Redesigning a nanobody against a HicB family antitoxin

The target is a type II toxin-antitoxin system HicB family antitoxin from an Omnitrophica bacterium.

Target sequence: MPNTIEIDGFEAAINYDSDLKMFRGEFLGMNGGVDFYARDSEDLEKEALLSLKVFFQMCQEDGVKPQKTD

Starting nanobody sequence: EVQLVESGGGLVQPGGSLRLSCAASDYSFIPIFMGWYRQAPGKGREFVAAIFLSGRKYYADSVKGRFTISRDNSKNTVYLQMNSLRAEDTAVYYCAAHFVYLEDSLYWGQGTQVTVSS

A model of the two together, with the target as the first chain:
Amino acid sequence: MPNTIEIDGFEAAINYDSDLKMFRGEFLGMNGGVDFYARDSEDLEKEALLSLKVFFQMCQEDGVKPQKTD
Amino acid sequence: EVQLVESGGGLVQPGGSLRLSCAASDYSFIPIFMGWYRQAPGKGREFVAAIFLSGRKYYADSVKGRFTISRDNSKNTVYLQMNSLRAEDTAVYYCAAHFVYLEDSLYWGQGTQVTVSS
């Protein structure tokens, strides 16, 4: 079963990374890497929102659409 | 490409202090997290401390109160201040980071040796 959550209208997959010993999330369907990490699951949404904001800013600066079309 | 460079390791007596630094080679990438891991001979790699994009900090229980992680975002540099060092802190310390925008890009430094010996 995929562990996905919706954050700010965007879908992210969540897994525990045993090598790093922390949660790792990744937004799906994006034109670039949008990852976030937290040791506590309660911090995941906050880290995700910040990562997403940085990603959108970089896309704007590069002239790249943030989400993949279709 | 981004490279992580650790420095500040060395030999120190029990009760001493060291300050580790880890710098990213390219300031144009924003770190999602930066952290420290360590590996003693014959042991698995152990989490030590991390600082996340939000500024949230975490420490392994074995170092809490003795180690302090901090960062300088203008230089993409993370520091680990290690106080009250013990023999059990002896290990190679590795810096790890993942950066926004770079797909599947987890980076590890080559490590810096910390030896605590009387």

Every structure and effect described here comes from a computer prediction, and none is measured.

If the starting binder receives Phe33→Tyr in CDR1, it is predicted to bind less strongly. Phe33 rests against target Leu20, Met22 and Tyr37. Tyrosine loses Leu20, and binder Ile32 loses target Phe36, suggesting that a hydroxyl fits this largely nonpolar patch poorly. The starting sequence remains the working design, on which the next replacement is made.

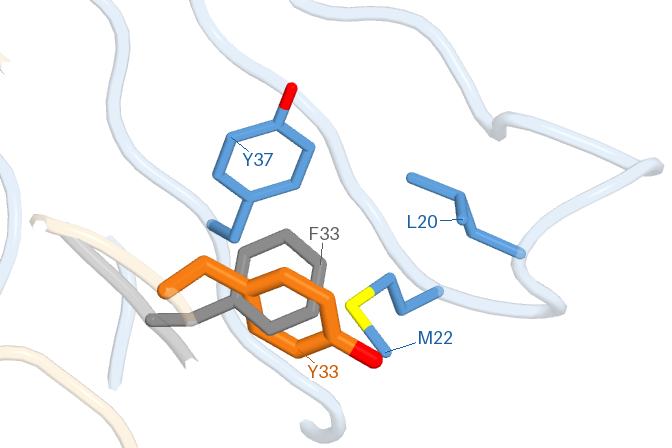
Phe33→Tyr beside target Leu20, Met22 and Tyr37, with the old side chain gray, the new one orange and target residues blue. The close-ups each come from a single predicted structure, whose polar contacts are dashed; the text follows the consensus of the predictions, so the two can differ.

The binder is altered by Leu53→Ser in CDR2, and its predicted grip loosens. Leucine lies against target Leu50 and Ser51 while its backbone hydrogen-bonds to target Glu47. Serine only grazes Leu50, and binder Ile30 and Ile32 also lose contacts. Serine is probably too small and polar to cover this stretch of helix, so Leu53 stays.

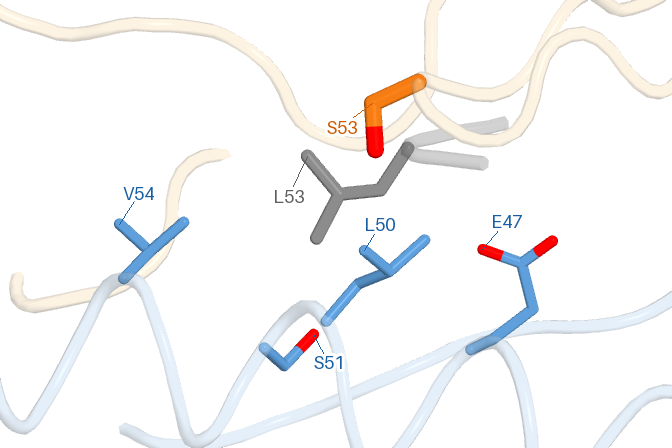
Leu53→Ser beside target Glu47, Leu50, Ser51 and Val54.

The next design combines Ser54→Asn in CDR2 with Tyr101→Glu and Glu103→Asp in CDR3, and is predicted to bind far more weakly than the working design. Originally, Ser54 hydrogen-bonds to target Glu47, Tyr101 covers target Phe55, Met58 and Cys59, and Glu103 hydrogen-bonds to the backbone of target Gly32. The variant cannot be placed reliably. A charge on that hydrophobic patch may be costly, but no single replacement can be blamed.

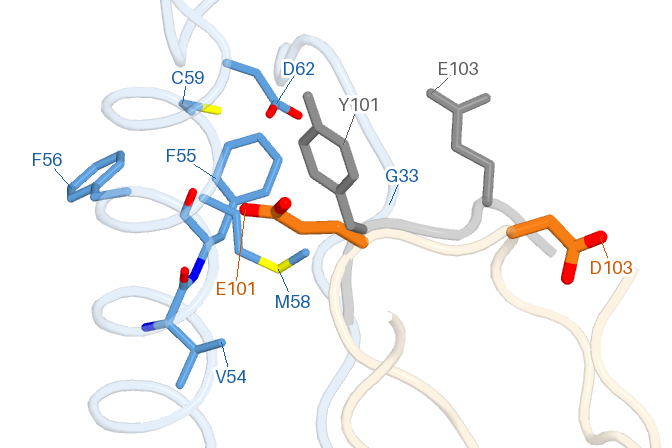
Tyr101→Glu and Glu103→Asp, overlaid on the earlier pose, with target Gly33, Phe55, Met58, Cys59 and Asp62.

For Phe52→Tyr and Tyr58→Phe in CDR2 with Leu102→Pro in CDR3, predicted binding is sharply down. In the working design, Phe52 sits against target Met22, Tyr37, Ala38 and Arg39, Tyr58 hydrogen-bonds to target Asp40 and Asp43, and Leu102 just brushes target Gly33. Phenylalanine cannot make those hydrogen bonds and proline restricts a loop, but the modelled complex is too uncertain to show what matters.

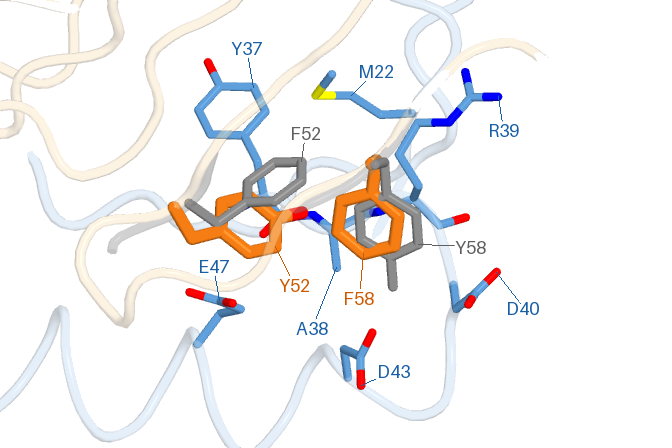
Phe52→Tyr and Tyr58→Phe, overlaid on the earlier pose, with target Met22, Tyr37, Arg39, Asp40 and Asp43.

Modelling Phe52→Tyr alone suggests poorer binding. The ring keeps target Met22, Tyr37 and Ala38 but exchanges Arg39 for Glu47, and binder Leu53 loses its backbone hydrogen bond to that glutamate. The added hydroxyl seems to disturb the local fit of CDR2, and Phe52 is kept.

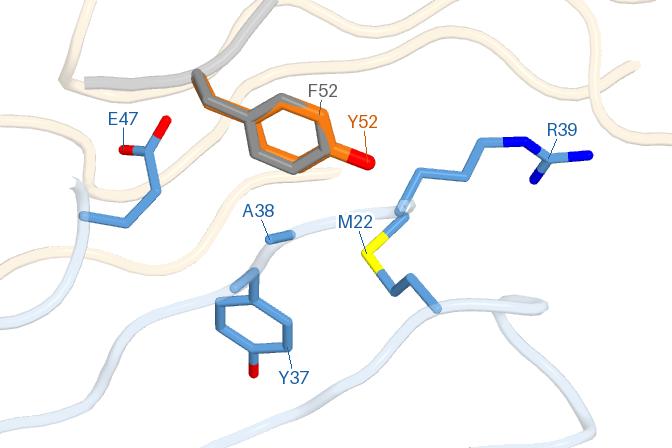
Phe52→Tyr beside target Met22, Tyr37, Ala38, Arg39 and Glu47.

The expected effect on affinity of Tyr58→His, His98→Tyr and Glu103→Tyr together is strongly detrimental. His98, in CDR3, normally lies against target Asp35 and Tyr37 and hydrogen-bonds to the latter, while binder Tyr58 and Glu103 make hydrogen bonds of their own. No dependable arrangement emerges for this design, so the cause stays unresolved.

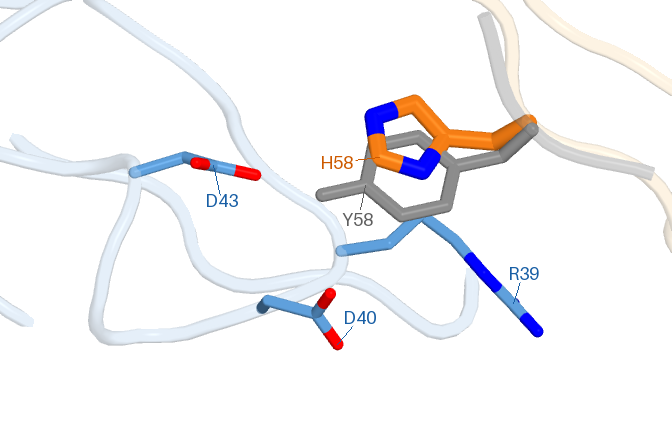
Tyr58→His, overlaid on the earlier pose, with target Arg39, Asp40 and Asp43.

If the binder takes Val100→Lys in CDR3, it is expected to bind less strongly. Valine touches target Val54 and Phe55. Lysine gains hydrogen bonds to target Ser51 but leaves Phe55, while binder Tyr101 loses target Asp62 and binder Arg56 loses its salt bridge to target Asp40. The new polar bonds apparently do not repay these losses.

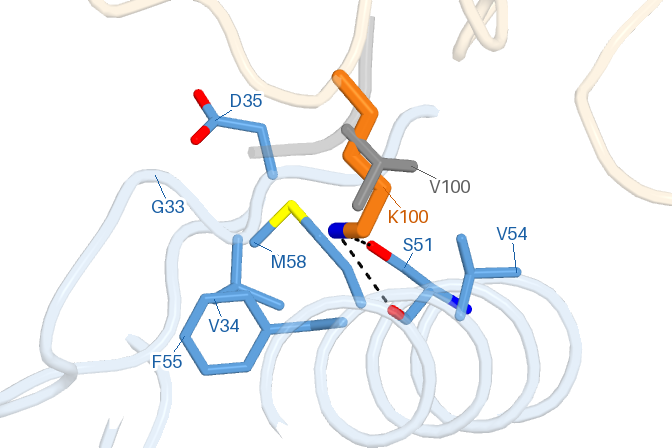
Val100→Lys beside target Ser51, Val54 and Phe55.

The binder is changed by Tyr101→Met, and its modelled grip stays about as it was. Tyrosine contacts target Phe55, Met58 and Cys59, hydrogen-bonds to target Asp62 and pairs backbone to backbone with target Gly33. Methionine keeps only Phe55 and Met58, with small contact shifts elsewhere. Covering this hydrophobic surface may therefore matter more than the hydrogen bonds. With no gain, the working design retains Tyr101.

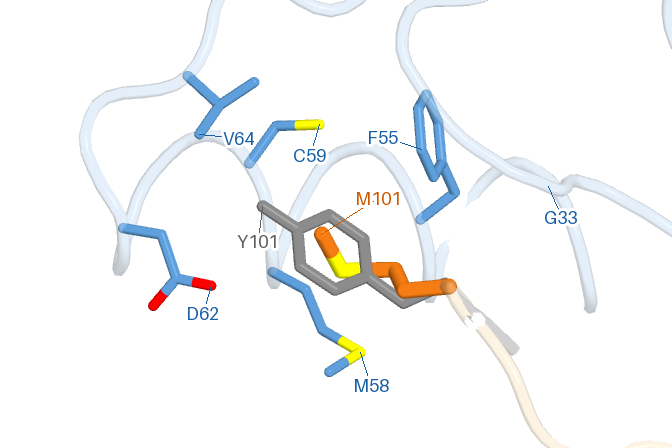
Tyr101→Met beside target Gly33, Phe55, Met58, Cys59 and Asp62.

A design carrying Phe52→His, Leu53→Phe and Tyr58→Gln is computed to bind far more weakly than the working design. It makes the ring against target Met22 and Tyr37 more polar, enlarges the side chain against target Leu50, and removes the ring against target Arg39. Its position on the target is uncertain, so contacts cannot separate these CDR2 changes.

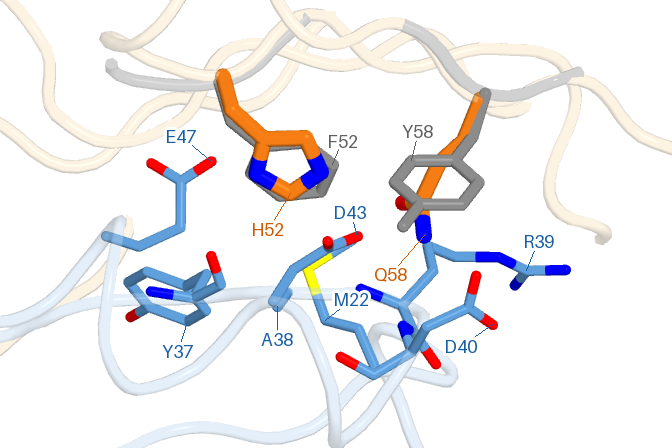
Phe52→His and Tyr58→Gln, overlaid on the earlier pose, with target Met22, Tyr37, Arg39, Asp40 and Asp43.

For Ile32→Ala in CDR1, predicted binding is up. Isoleucine lies across a target strand at Asp35, Phe36 and Tyr37, whereas alanine touches only Tyr37. The contacts alone do not explain the gain, though a smaller side chain might let neighbouring residues settle more comfortably. Ala32 enters the working design.

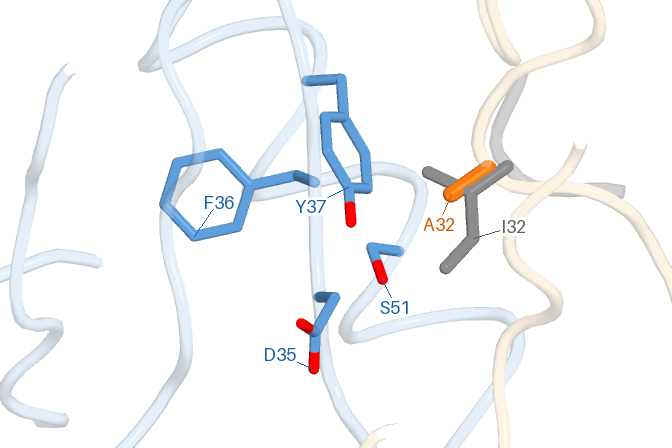
Ile32→Ala beside target Asp35, Phe36, Tyr37 and Ser51.

Modelling His98→Trp on this new background suggests much poorer binding. Histidine fits against target Asp35 and Tyr37, with a hydrogen bond to the tyrosine, but the tryptophan design finds no convincing placement. A larger ring may lack room here, which would also fit the earlier design containing His98→Tyr.

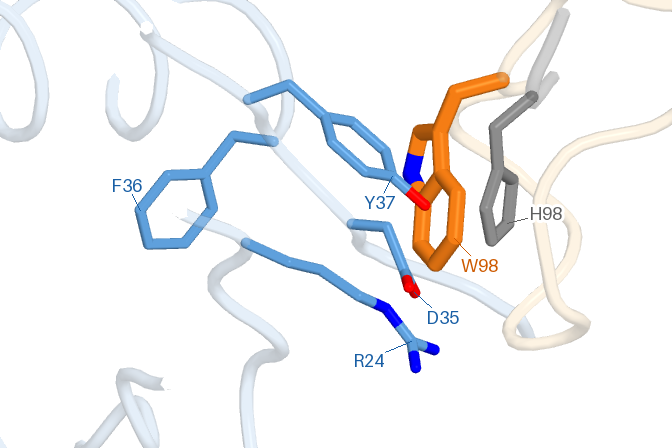
His98→Trp, overlaid on the earlier pose, with target Arg24, Asp35, Phe36 and Tyr37.

The predicted effect of Tyr58→Lys on affinity is severely detrimental. Tyrosine leans on target Arg39 and Asp40 and hydrogen-bonds to Asp40 and Asp43. Lysine might seem a natural partner for those acids, yet no trustworthy complex results. One possibility is repulsion from target Arg39 and from binder Arg56, which already pairs with both acids.

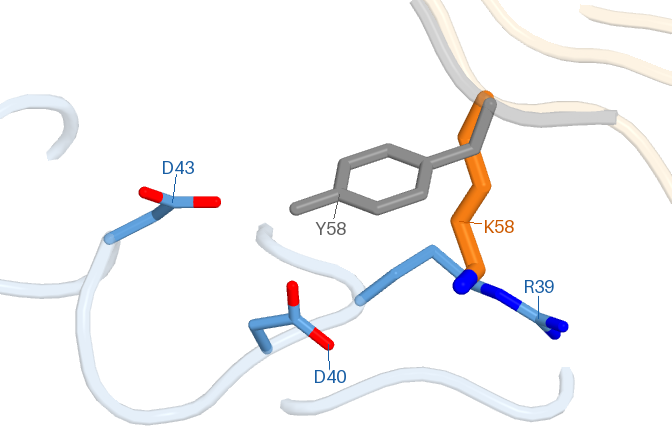
Tyr58→Lys, overlaid on the earlier pose, with target Arg39, Asp40 and Asp43.

If the binder receives Phe33→Val, Leu53→Thr and Val100→Glu, it is predicted to bind far less strongly. The original side chains cover target Leu20 and Met22, Leu50 and Ser51, and Val54 and Phe55, respectively. Shrinking or charging them plausibly weakens hydrophobic packing in every binding loop, although the new contacts are too uncertain to read.

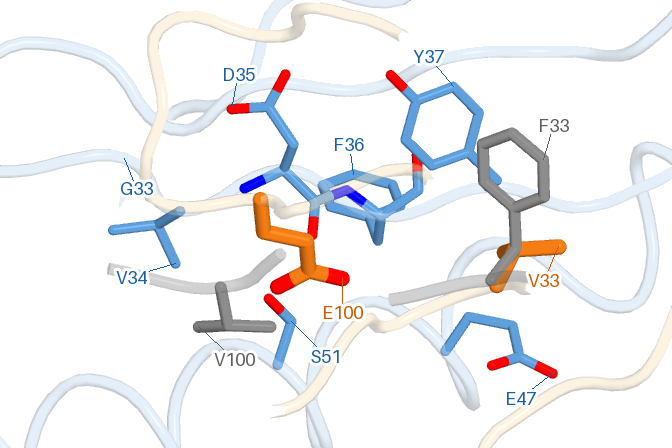
Val100→Glu and Phe33→Val, overlaid on the earlier pose, with target Asp35, Tyr37, Glu47 and Ser51.

The binder is altered by Tyr101→Ser, and its computed grip loosens greatly. No reliable binding geometry remains, and serine is presumably too short to cover target Phe55, Met58 and Cys59 as tyrosine does. Since methionine is tolerated here, the likely requirement is a nonpolar side chain with enough reach.

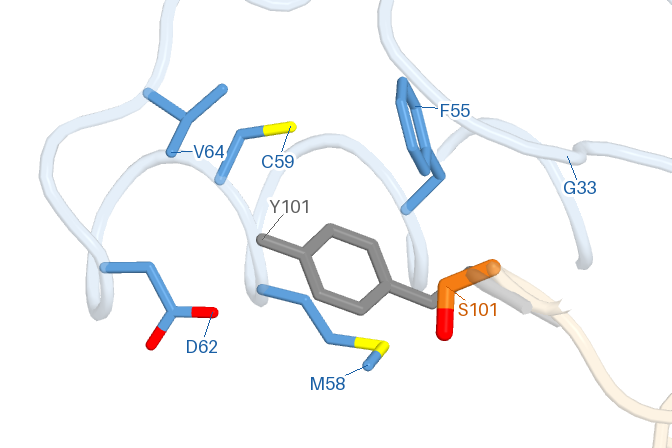
Tyr101→Ser with target Gly33, Phe55, Met58, Cys59 and Asp62.

With Ser28→Arg in CDR1, expected binding is up. Serine scarcely reaches target Met58. Arginine lies along that methionine and forms salt bridges with target Glu61 and Asp62, so its length and positive charge appear to suit this acidic part of the helix. Arg28 joins Ala32 in the working design.

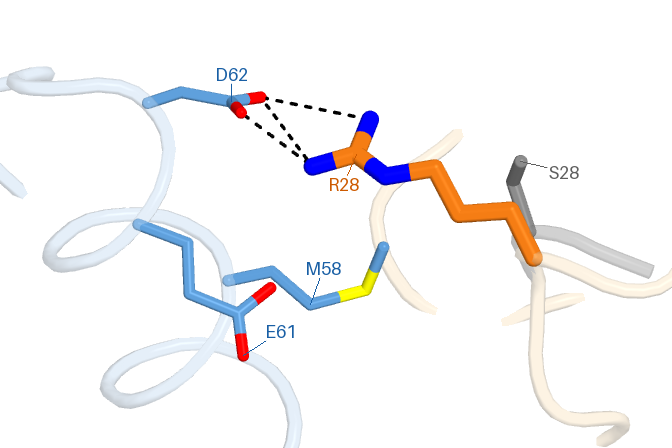
Ser28→Arg beside target Met58, Glu61 and Asp62.

Modelling Tyr58→Trp, Tyr101→Leu and Leu102→Phe together suggests much poorer binding. Leu101 keeps only the backbone bond to target Gly33, while Phe102 takes over the target patch around Phe55 and Met58. Trp58 exchanges target Asp40 for Met22. Elsewhere, binder Asp104 pairs with target Arg24 but nears target Asp35, and binder Arg28, Phe47 and Arg56 all lose contacts. Filling the same patch from a neighbouring position may strain the wider fit, though the replacements are not separated here.

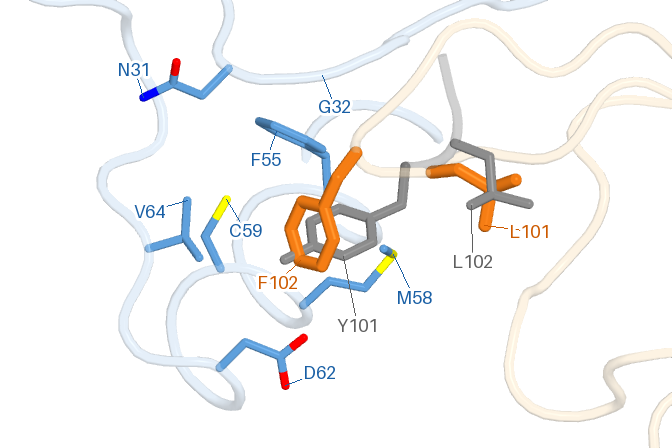
Tyr101→Leu and Leu102→Phe beside target Phe55, Met58, Cys59, Asp62 and Val64.

For Arg56→Asn in CDR2, little or no effect on affinity is expected. Arginine forms salt bridges with target Asp40 and Asp43, whereas asparagine only skims target Asp43, Lys46 and Glu47. These bridges seem to add little overall, perhaps because water competes for the charges. The working design keeps Arg56.

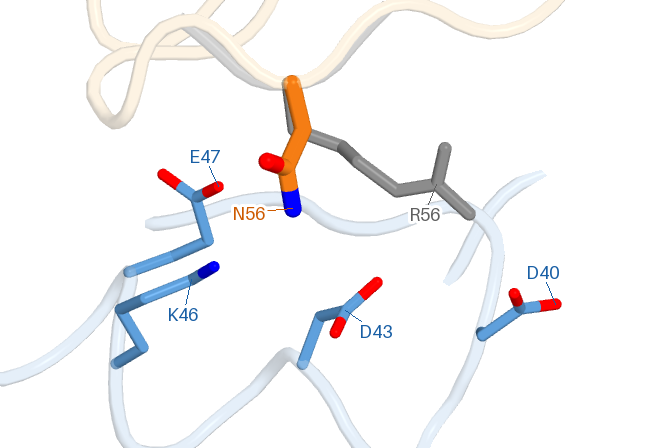
Arg56→Asn beside target Asp40, Asp43, Lys46 and Glu47.

A design combining Tyr58→Asp, His98→Asp and Val100→Ile is predicted to bind more strongly than the working design. Asp98 retains histidine's hydrogen bond to target Tyr37 and adds a salt bridge to target Arg24. Ile100 keeps target Val54 and Phe55 and also reaches Ser51, while Asp58 still touches target Arg39. The gains apparently outweigh placing Asp58 near target Asp40 and Asp98 near target Asp35. No replacement can be credited alone, and all three are carried forward.

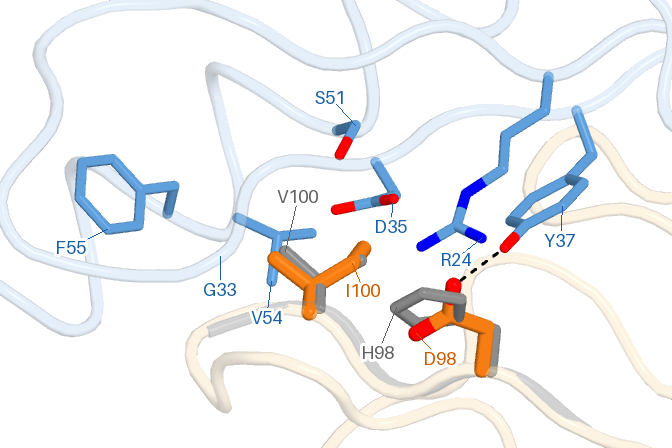
Val100→Ile and His98→Asp beside target Arg24, Asp35, Tyr37, Ser51, Val54 and Phe55.

The best design overall carries Ser28→Arg, Ile32→Ala, Tyr58→Asp, His98→Asp and Val100→Ile, and is predicted with a confident interface to bind far better than the starting nanobody.

Final sequence: EVQLVESGGGLVQPGGSLRLSCAASDYRFIPAFMGWYRQAPGKGREFVAAIFLSGRKDYADSVKGRFTISRDNSKNTVYLQMNSLRAEDTAVYYCAADFIYLEDSLYWGQGTQVTVSS

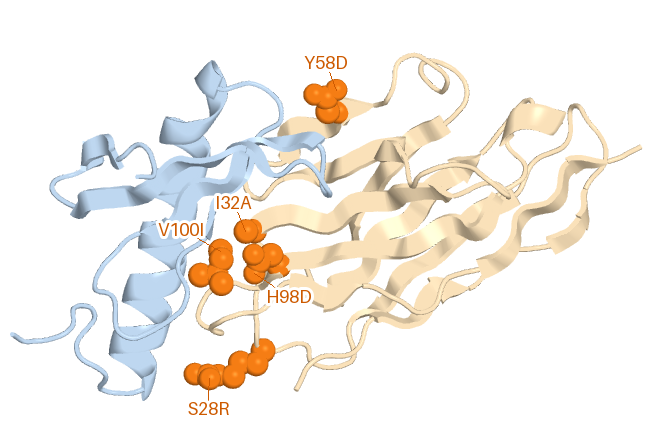
The whole final complex, with the target pale blue, the binder pale orange and side chains that differ from the start as orange spheres.

Against this target, the predictions favor an interface built on well-fitted nonpolar side chains. Binder Phe33 and Phe52 cover the surface around target Met22 and Tyr37, and both fare better without a hydroxyl. Along the target helix from Leu50 to Cys59, the binder is well served by leucine at 53, valine or isoleucine at 100, and tyrosine or methionine at 101.

Around that core, the predictions favor a small alanine at binder position 32 and an arginine at 28 that reaches target Asp62. Aspartates at binder positions 58 and 98, near target Arg39 and Arg24, are supported only in combination with Ile100, and the salt bridges of binder Arg56 appear dispensable. They disfavor serine at binder positions 53 and 101, lysine at 58 and 100, and a bulky ring at 98.